A minibinder for a Pseudonocardia anti-sigma regulatory factor

The starting design is an 86-residue minibinder that lays its first strand alongside a strand of its target, an anti-sigma regulatory factor (Ser/Thr protein kinase) from Pseudonocardia.

Target sequence: MDTGNETRSAALHWHLPPAPAAVGLVRRRLDAALRERDVPDEAHEAVLLVANELAANAVEHGEGSVDVDATFSDGSVRIAVRDASADPPRLRSPSPSSLRGRGLLVVDSLATRWNWSTDGAGKTVWAEVPTDRALDGAAQRP

Starting binder: MIYIIVLEMKNGNFIEFEVDDKDPNKMKAYYIEGEGPKRLIAEVNINDDGSYSYLAINFEKILKKEDYDDFYDLLKKAVKIYLKLR

Binder I2, I4 and V6 form backbone hydrogen bonds with target A11, H13 and H15. On the neighbouring target helix, L25 meets binder V6, F14 and I32, while target R29 forms a salt bridge with binder E18 and target R28 hydrogen-bonds to the backbone of binder G36. The binder's helix rests I81 and L85 against target H15 and H13, respectively.

All structures and all verdicts on binding here are computed, not measured. Each design mutates the parent, the best binder so far, and is compared with it.

The first design, I4Q/K22E/I81L, is predicted to bind far more weakly and cannot be placed reliably on the target. Binder I4 lies against target W14 and R29 in the parent, so a polar glutamine in the middle of the paired strand is a plausible cause, though the mutation is not isolated.

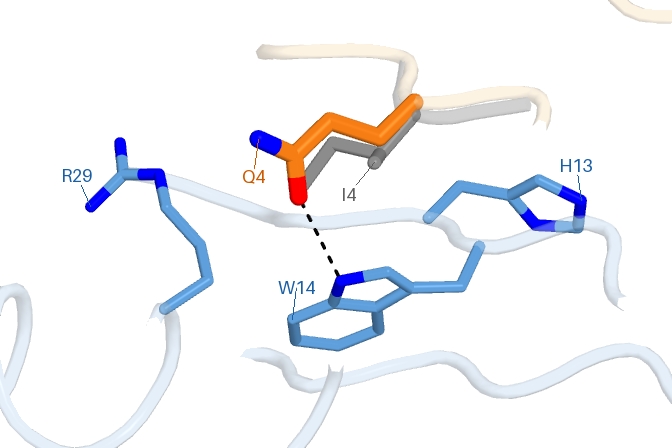
I4Q with target H13, W14 and R29, showing the old side chain in gray, the new in orange and target residues in blue. Here and below, any dashes link polar atoms that lie close in one sampled model; the description keeps to bonds found in a majority of the models.

With I5H/I32E/P37N, predicted affinity decreases sharply. Binder E32 still touches target L25 and gains a salt bridge to target R28, but the hydrogen bond from binder G36 disappears, as do the contacts of binder I81 and L85 with the target histidines. The new charge pair may not repay those losses or the cost of a carboxylate beside leucine.

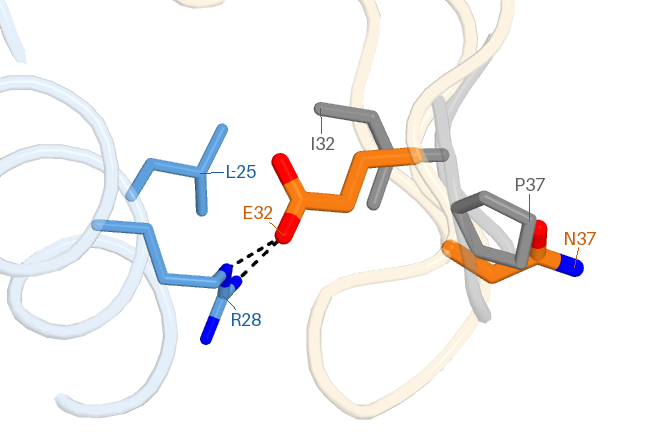
I32E and P37N with target L25 and R28.

Y3F/E8M is inferior by the score. Binder positions 3 and 8 still meet target H13 and P17, respectively. The first strand gives up a hydroxyl and a charge, but the contacts do not explain the decline.

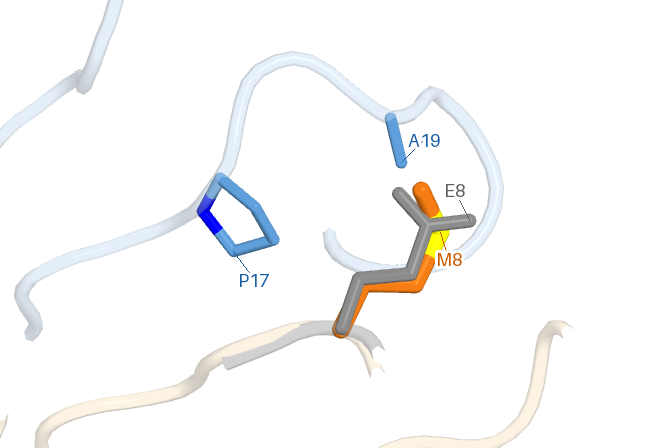
E8M beside target P17 and A19.

V6I/K22S/K38P is predicted to bind more tightly and becomes the parent. Binder I6 keeps the backbone bond to target H15 and brings an extra carbon to the nonpolar patch of target L16, P17 and L25. In the binder's loops, P38 rests against target R28, which the lysine only grazes, and S22 gives up a faint contact with target T7. Fuller packing or a stiffer loop could each contribute.

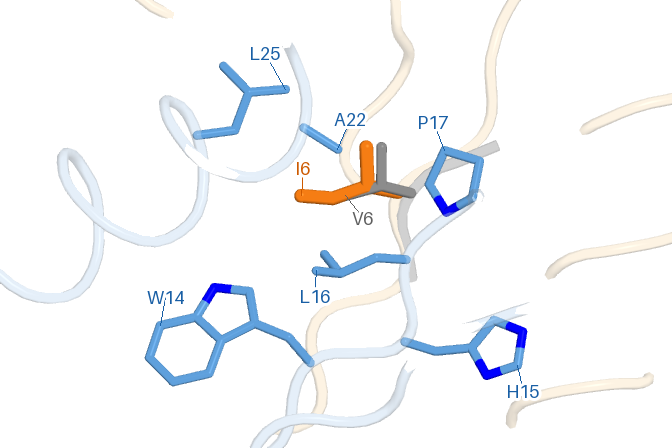
V6I among target W14, H15, L16, P17, A22 and L25.

L7A/L55K increases predicted affinity, and both mutations are carried forward into the new parent. Neither binder strand position has a lasting target contact before or after, and binder I5 loosens against target H15. The contacts leave the gain unexplained; an effect through the binder's own fold is possible.

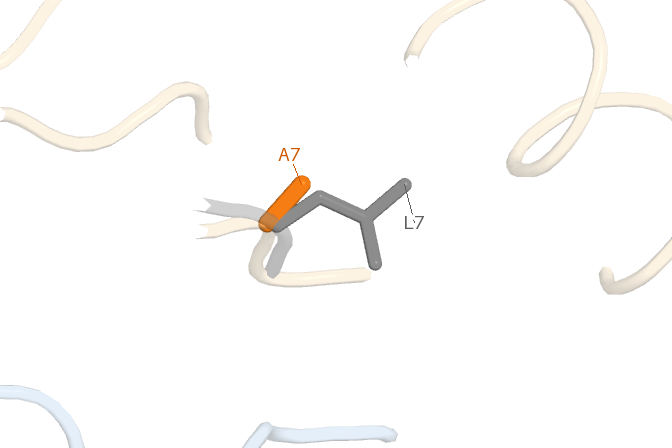
L7A, with no target residue near enough to draw.

For Y3D/E8I, predicted affinity decreases. The ring of binder Y3 lies against target H13, which aspartate hardly reaches. Binder I8 makes no lasting contact, and binder M1 leaves target L12. Losing the aromatic surface may matter, although both designs that mutate positions 3 and 8 together decline, with or without a ring.

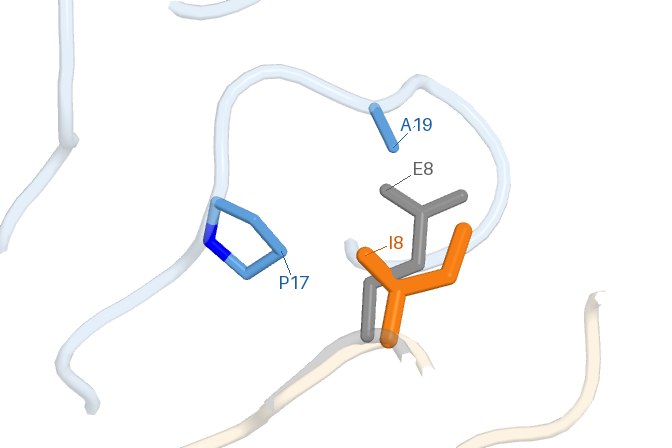
E8I with target P17 and A19.

I2M/E18K is predicted to bind more weakly. Binder M2 preserves the strand pairing and the contact with target L12, whereas K18 replaces the salt bridge to target R29 with a nearby positive charge. Repulsion is the likelier cause, even though binder E16 takes up a bridge to that arginine.

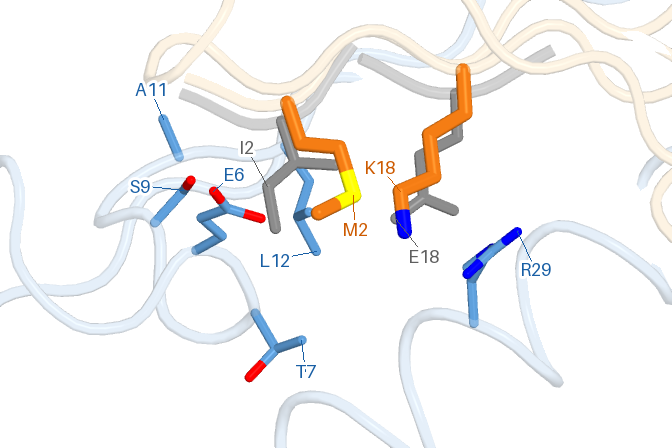
I2M and E18K with target E6, T7, S9, A11, L12 and R29.

G36S/I81L leaves predicted affinity about the same, so the parent stays. Binder S36 keeps the hydrogen bond to target R28, as suits a bond made by the backbone, and binder L81 still covers target H15. Binder L85 slips away from target H13 without evident net cost.

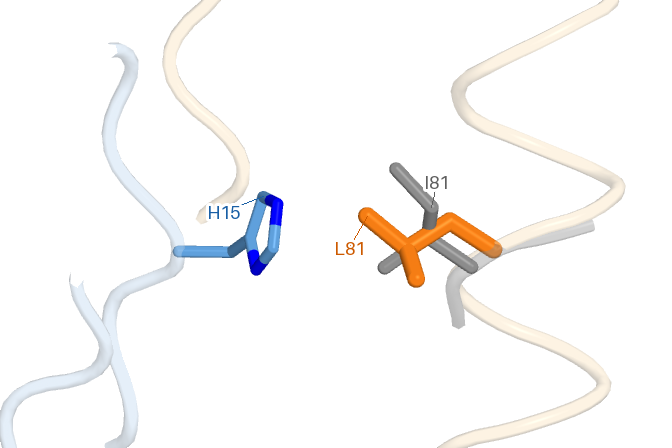
I81L beside target H15.

By the score, M1S/I6M/E35D is inferior. Binder S1 trades packing against target A11, L12 and H13 for a backbone bond to target S9. The longer binder M6 reaches target A22 and V26 but leaves P17, while binder D35 remains marginal. Either the smaller terminal residue or the altered fit at position 6 could be responsible.

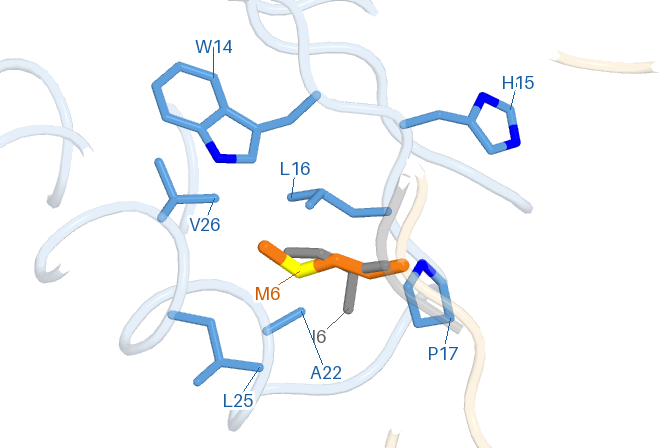
I6M among target W14, H15, L16, P17, A22, L25 and V26.

I6V/N58D/L74K is predicted to bind about as tightly as the parent and is not kept. Binder V6 holds target H15, L16 and P17 but falls short of L25, and binder I5 regains target H15. The new charges at binder positions 58 and 74 do not engage the target.

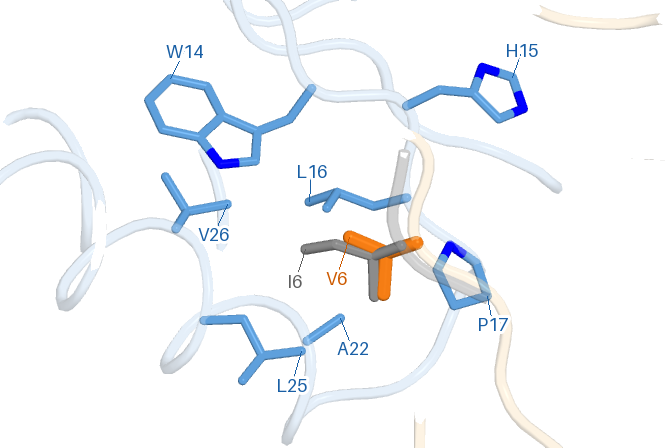
I6V with target W14, H15, L16, P17, A22, L25 and V26.

I6S/E16D/E18D brings a large decrease in predicted affinity. The binder shifts position, and none of the mutated residues holds on to the target, so both the packing at position 6 and the bridge to target R29 are gone. Serine probably offers too little nonpolar surface and aspartate may lack the reach, but these effects cannot be separated.

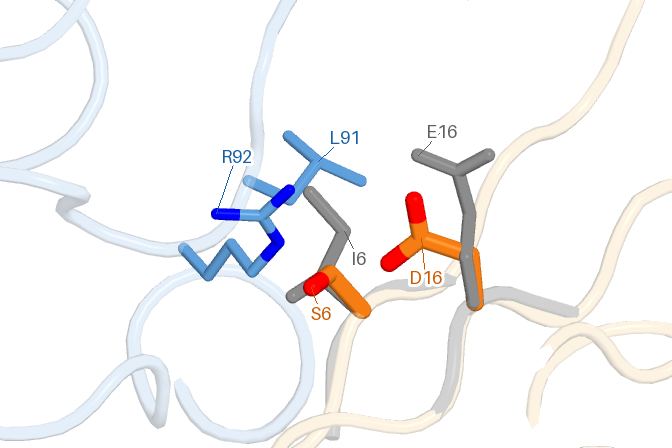
I6S and E16D with target L91 and R92, the old binder laid onto the new pose.

Y3W/I6P/D21V is far inferior by the score. Binder W3 still meets target H13, and binder V21 stays out of the interface. Proline has no amide hydrogen to donate, and binder P6 loses the backbone bond to target H15 along with the contact to target P17. Binder M1 and L85 also lose contacts. Disrupted strand pairing is the most likely explanation.

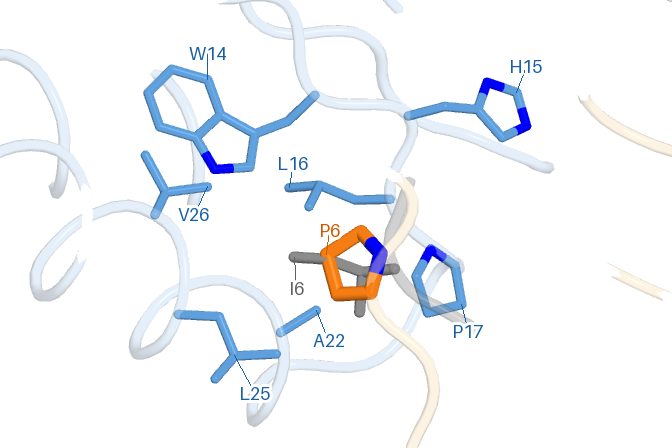
I6P among target W14, H15, L16, P17, A22, L25 and V26.

E16K/G36A is predicted to bind much more weakly, and no dependable binding position emerges. In the parent, binder E16 only brushes target L25, but a lysine there could repel target R29. Alanine might strain the binder loop at target R28, although the earlier tolerance of serine at position 36 points more toward the charge reversal.

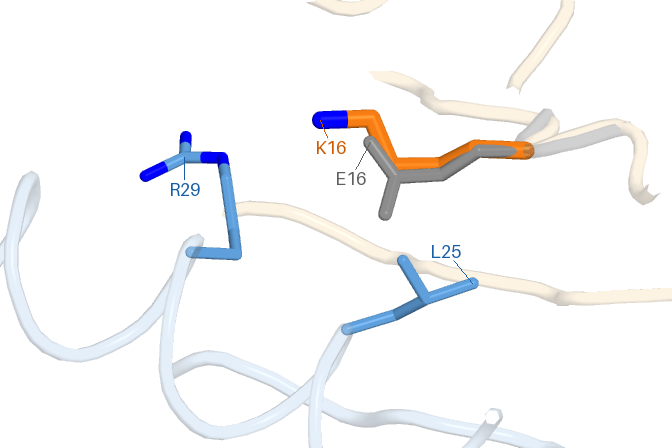
E16K with target L25 and R29, the variant laid onto the parent's pose.

With I5L/L85A, predicted affinity decreases. Binder L5 sits more firmly against target H15, but the short A85 on the binder's helix no longer reaches target H13, and binder M1 leaves target L12. The lost cover may contribute, as may replacing a strand-favouring isoleucine; neither mutation is tested alone.

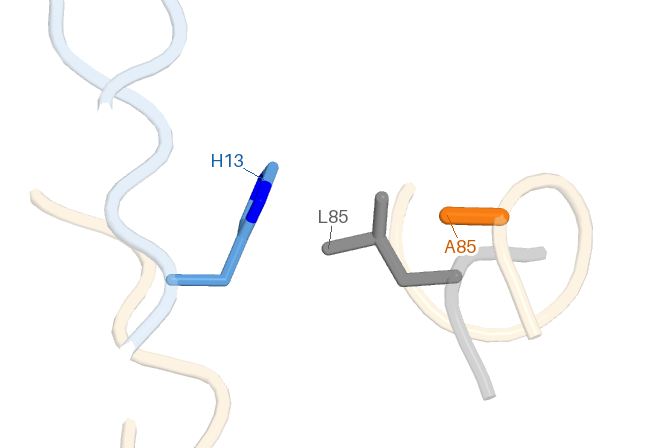
L85A beside target H13.

I6V/D23E/K77E is roughly level with the parent by the score and is not adopted. Binder V6 and I32 both lose target L25, yet the strand pairing and the contacts with target L16 and P17 persist. Neither new glutamate engages the target.

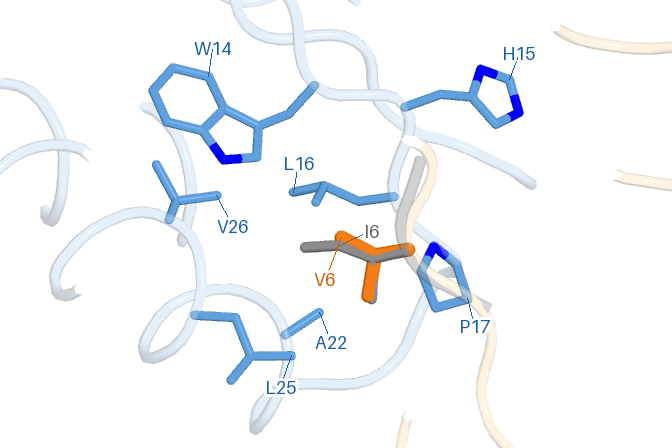
I6V amid target W14, H15, L16, P17, A22, L25 and V26.

F14M/E35S makes little difference to predicted affinity, and the parent stands. On the binder's second strand, M14 keeps target A21 and L25 while giving up A19, which suggests that a flexible nonpolar chain can substitute for the ring. Binder S35 loses only a glancing contact with target R28.

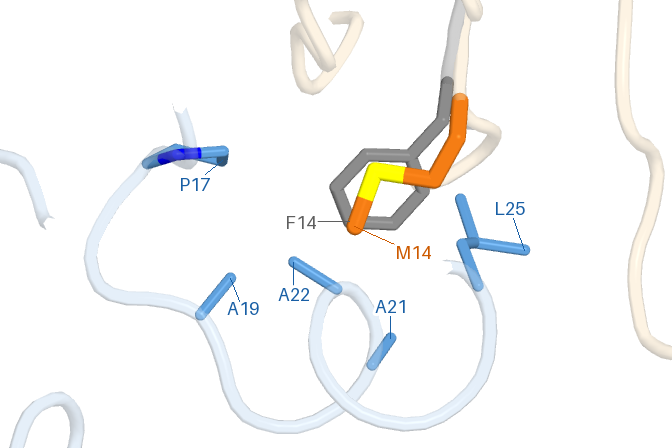
F14M with target P17, A19, A21, A22 and L25.

I6F/E35A/G36E is predicted to bind more weakly. Binder F6 keeps its backbone bond and gains target W14 and V26 but, like methionine, loses target P17. The binder loop retains its hydrogen bond to target R28. A bulky residue may fit position 6 less well despite reaching farther, though the loop mutations could share the blame.

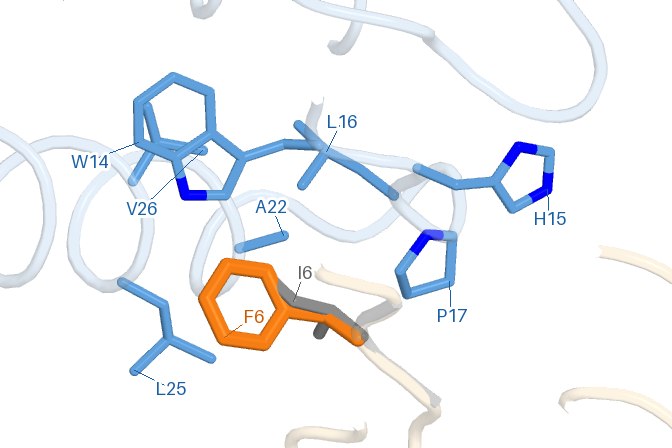
I6F among target W14, H15, L16, P17, A22, L25 and V26.

For I6V/E8L/L85S, predicted affinity is essentially unchanged, and the parent is retained. Binder V6 again keeps target P17 without L25, and binder L8 only skims target P17 and A19. Binder S85 lets go of target H13, so losing that contact seems insufficient by itself to explain the decline with I5L/L85A.

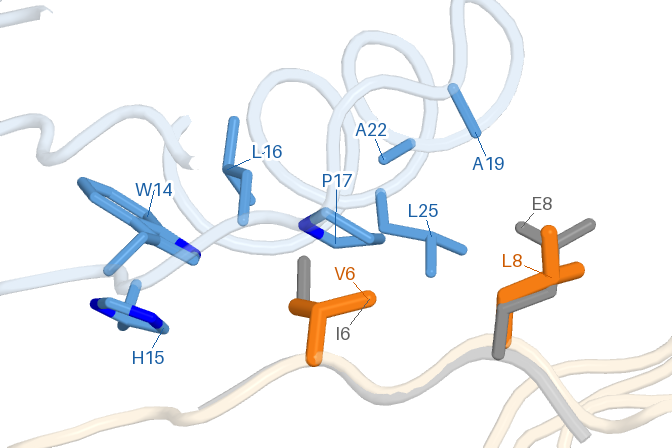
I6V and E8L with target W14, H15, L16, P17, A19, A22 and L25.

I6V/E35D/L85S is on a par with the parent by the score and does not replace it. Binder V6 and S85 release target L25 and H13, respectively, while binder D35 stays at the fringe of target R28. Binder I5 settles against target H15, which may partly compensate.

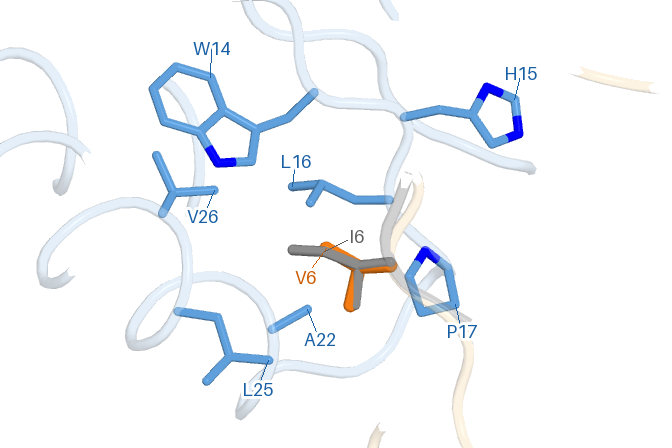
I6V beside target W14, H15, L16, P17, A22, L25 and V26.

The best design overall carries V6I/L7A/K22S/K38P/L55K. It is predicted to bind far more tightly than the starting design, and its interface is modelled with confidence.

Final binder: MIYIIIAEMKNGNFIEFEVDDSDPNKMKAYYIEGEGPPRLIAEVNINDDGSYSYKAINFEKILKKEDYDDFYDLLKKAVKIYLKLR

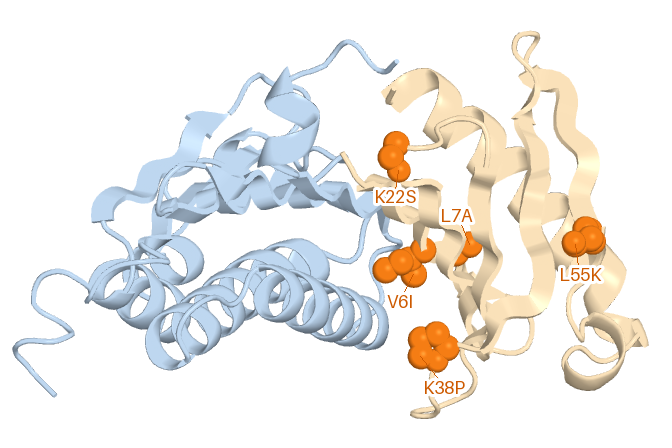
The whole final complex, with the target pale blue, the binder pale orange and side chains that differ from the start as orange spheres.

The predictions favour a binder whose positions 2, 4 and 6 pair through the backbone with target A11, H13 and H15. The best design has isoleucine at position 4, against target L12, W14 and R29, and at position 6, against target L16, P17 and L25. Position 6 appears to want a compact, branched nonpolar side chain: designs returning to valine hold level, while those with methionine or phenylalanine decline. Designs with serine or proline there, or glutamine at position 4, decline steeply, always alongside other mutations.

Around that strand, the predictions favour nonpolar cover for target L25 from binder I32 and from phenylalanine or methionine at position 14. Target R29 suits glutamate at binder position 18, and target R28 suits a loop offering a backbone bond at position 36 and proline at 38. Binder M1 and Y3 are worth keeping, as is isoleucine or leucine at 81, whereas positions 35 and 85 tolerate some change. Lysine at binder position 16 or 18, near the target's arginines, and glutamate at 32 are best avoided.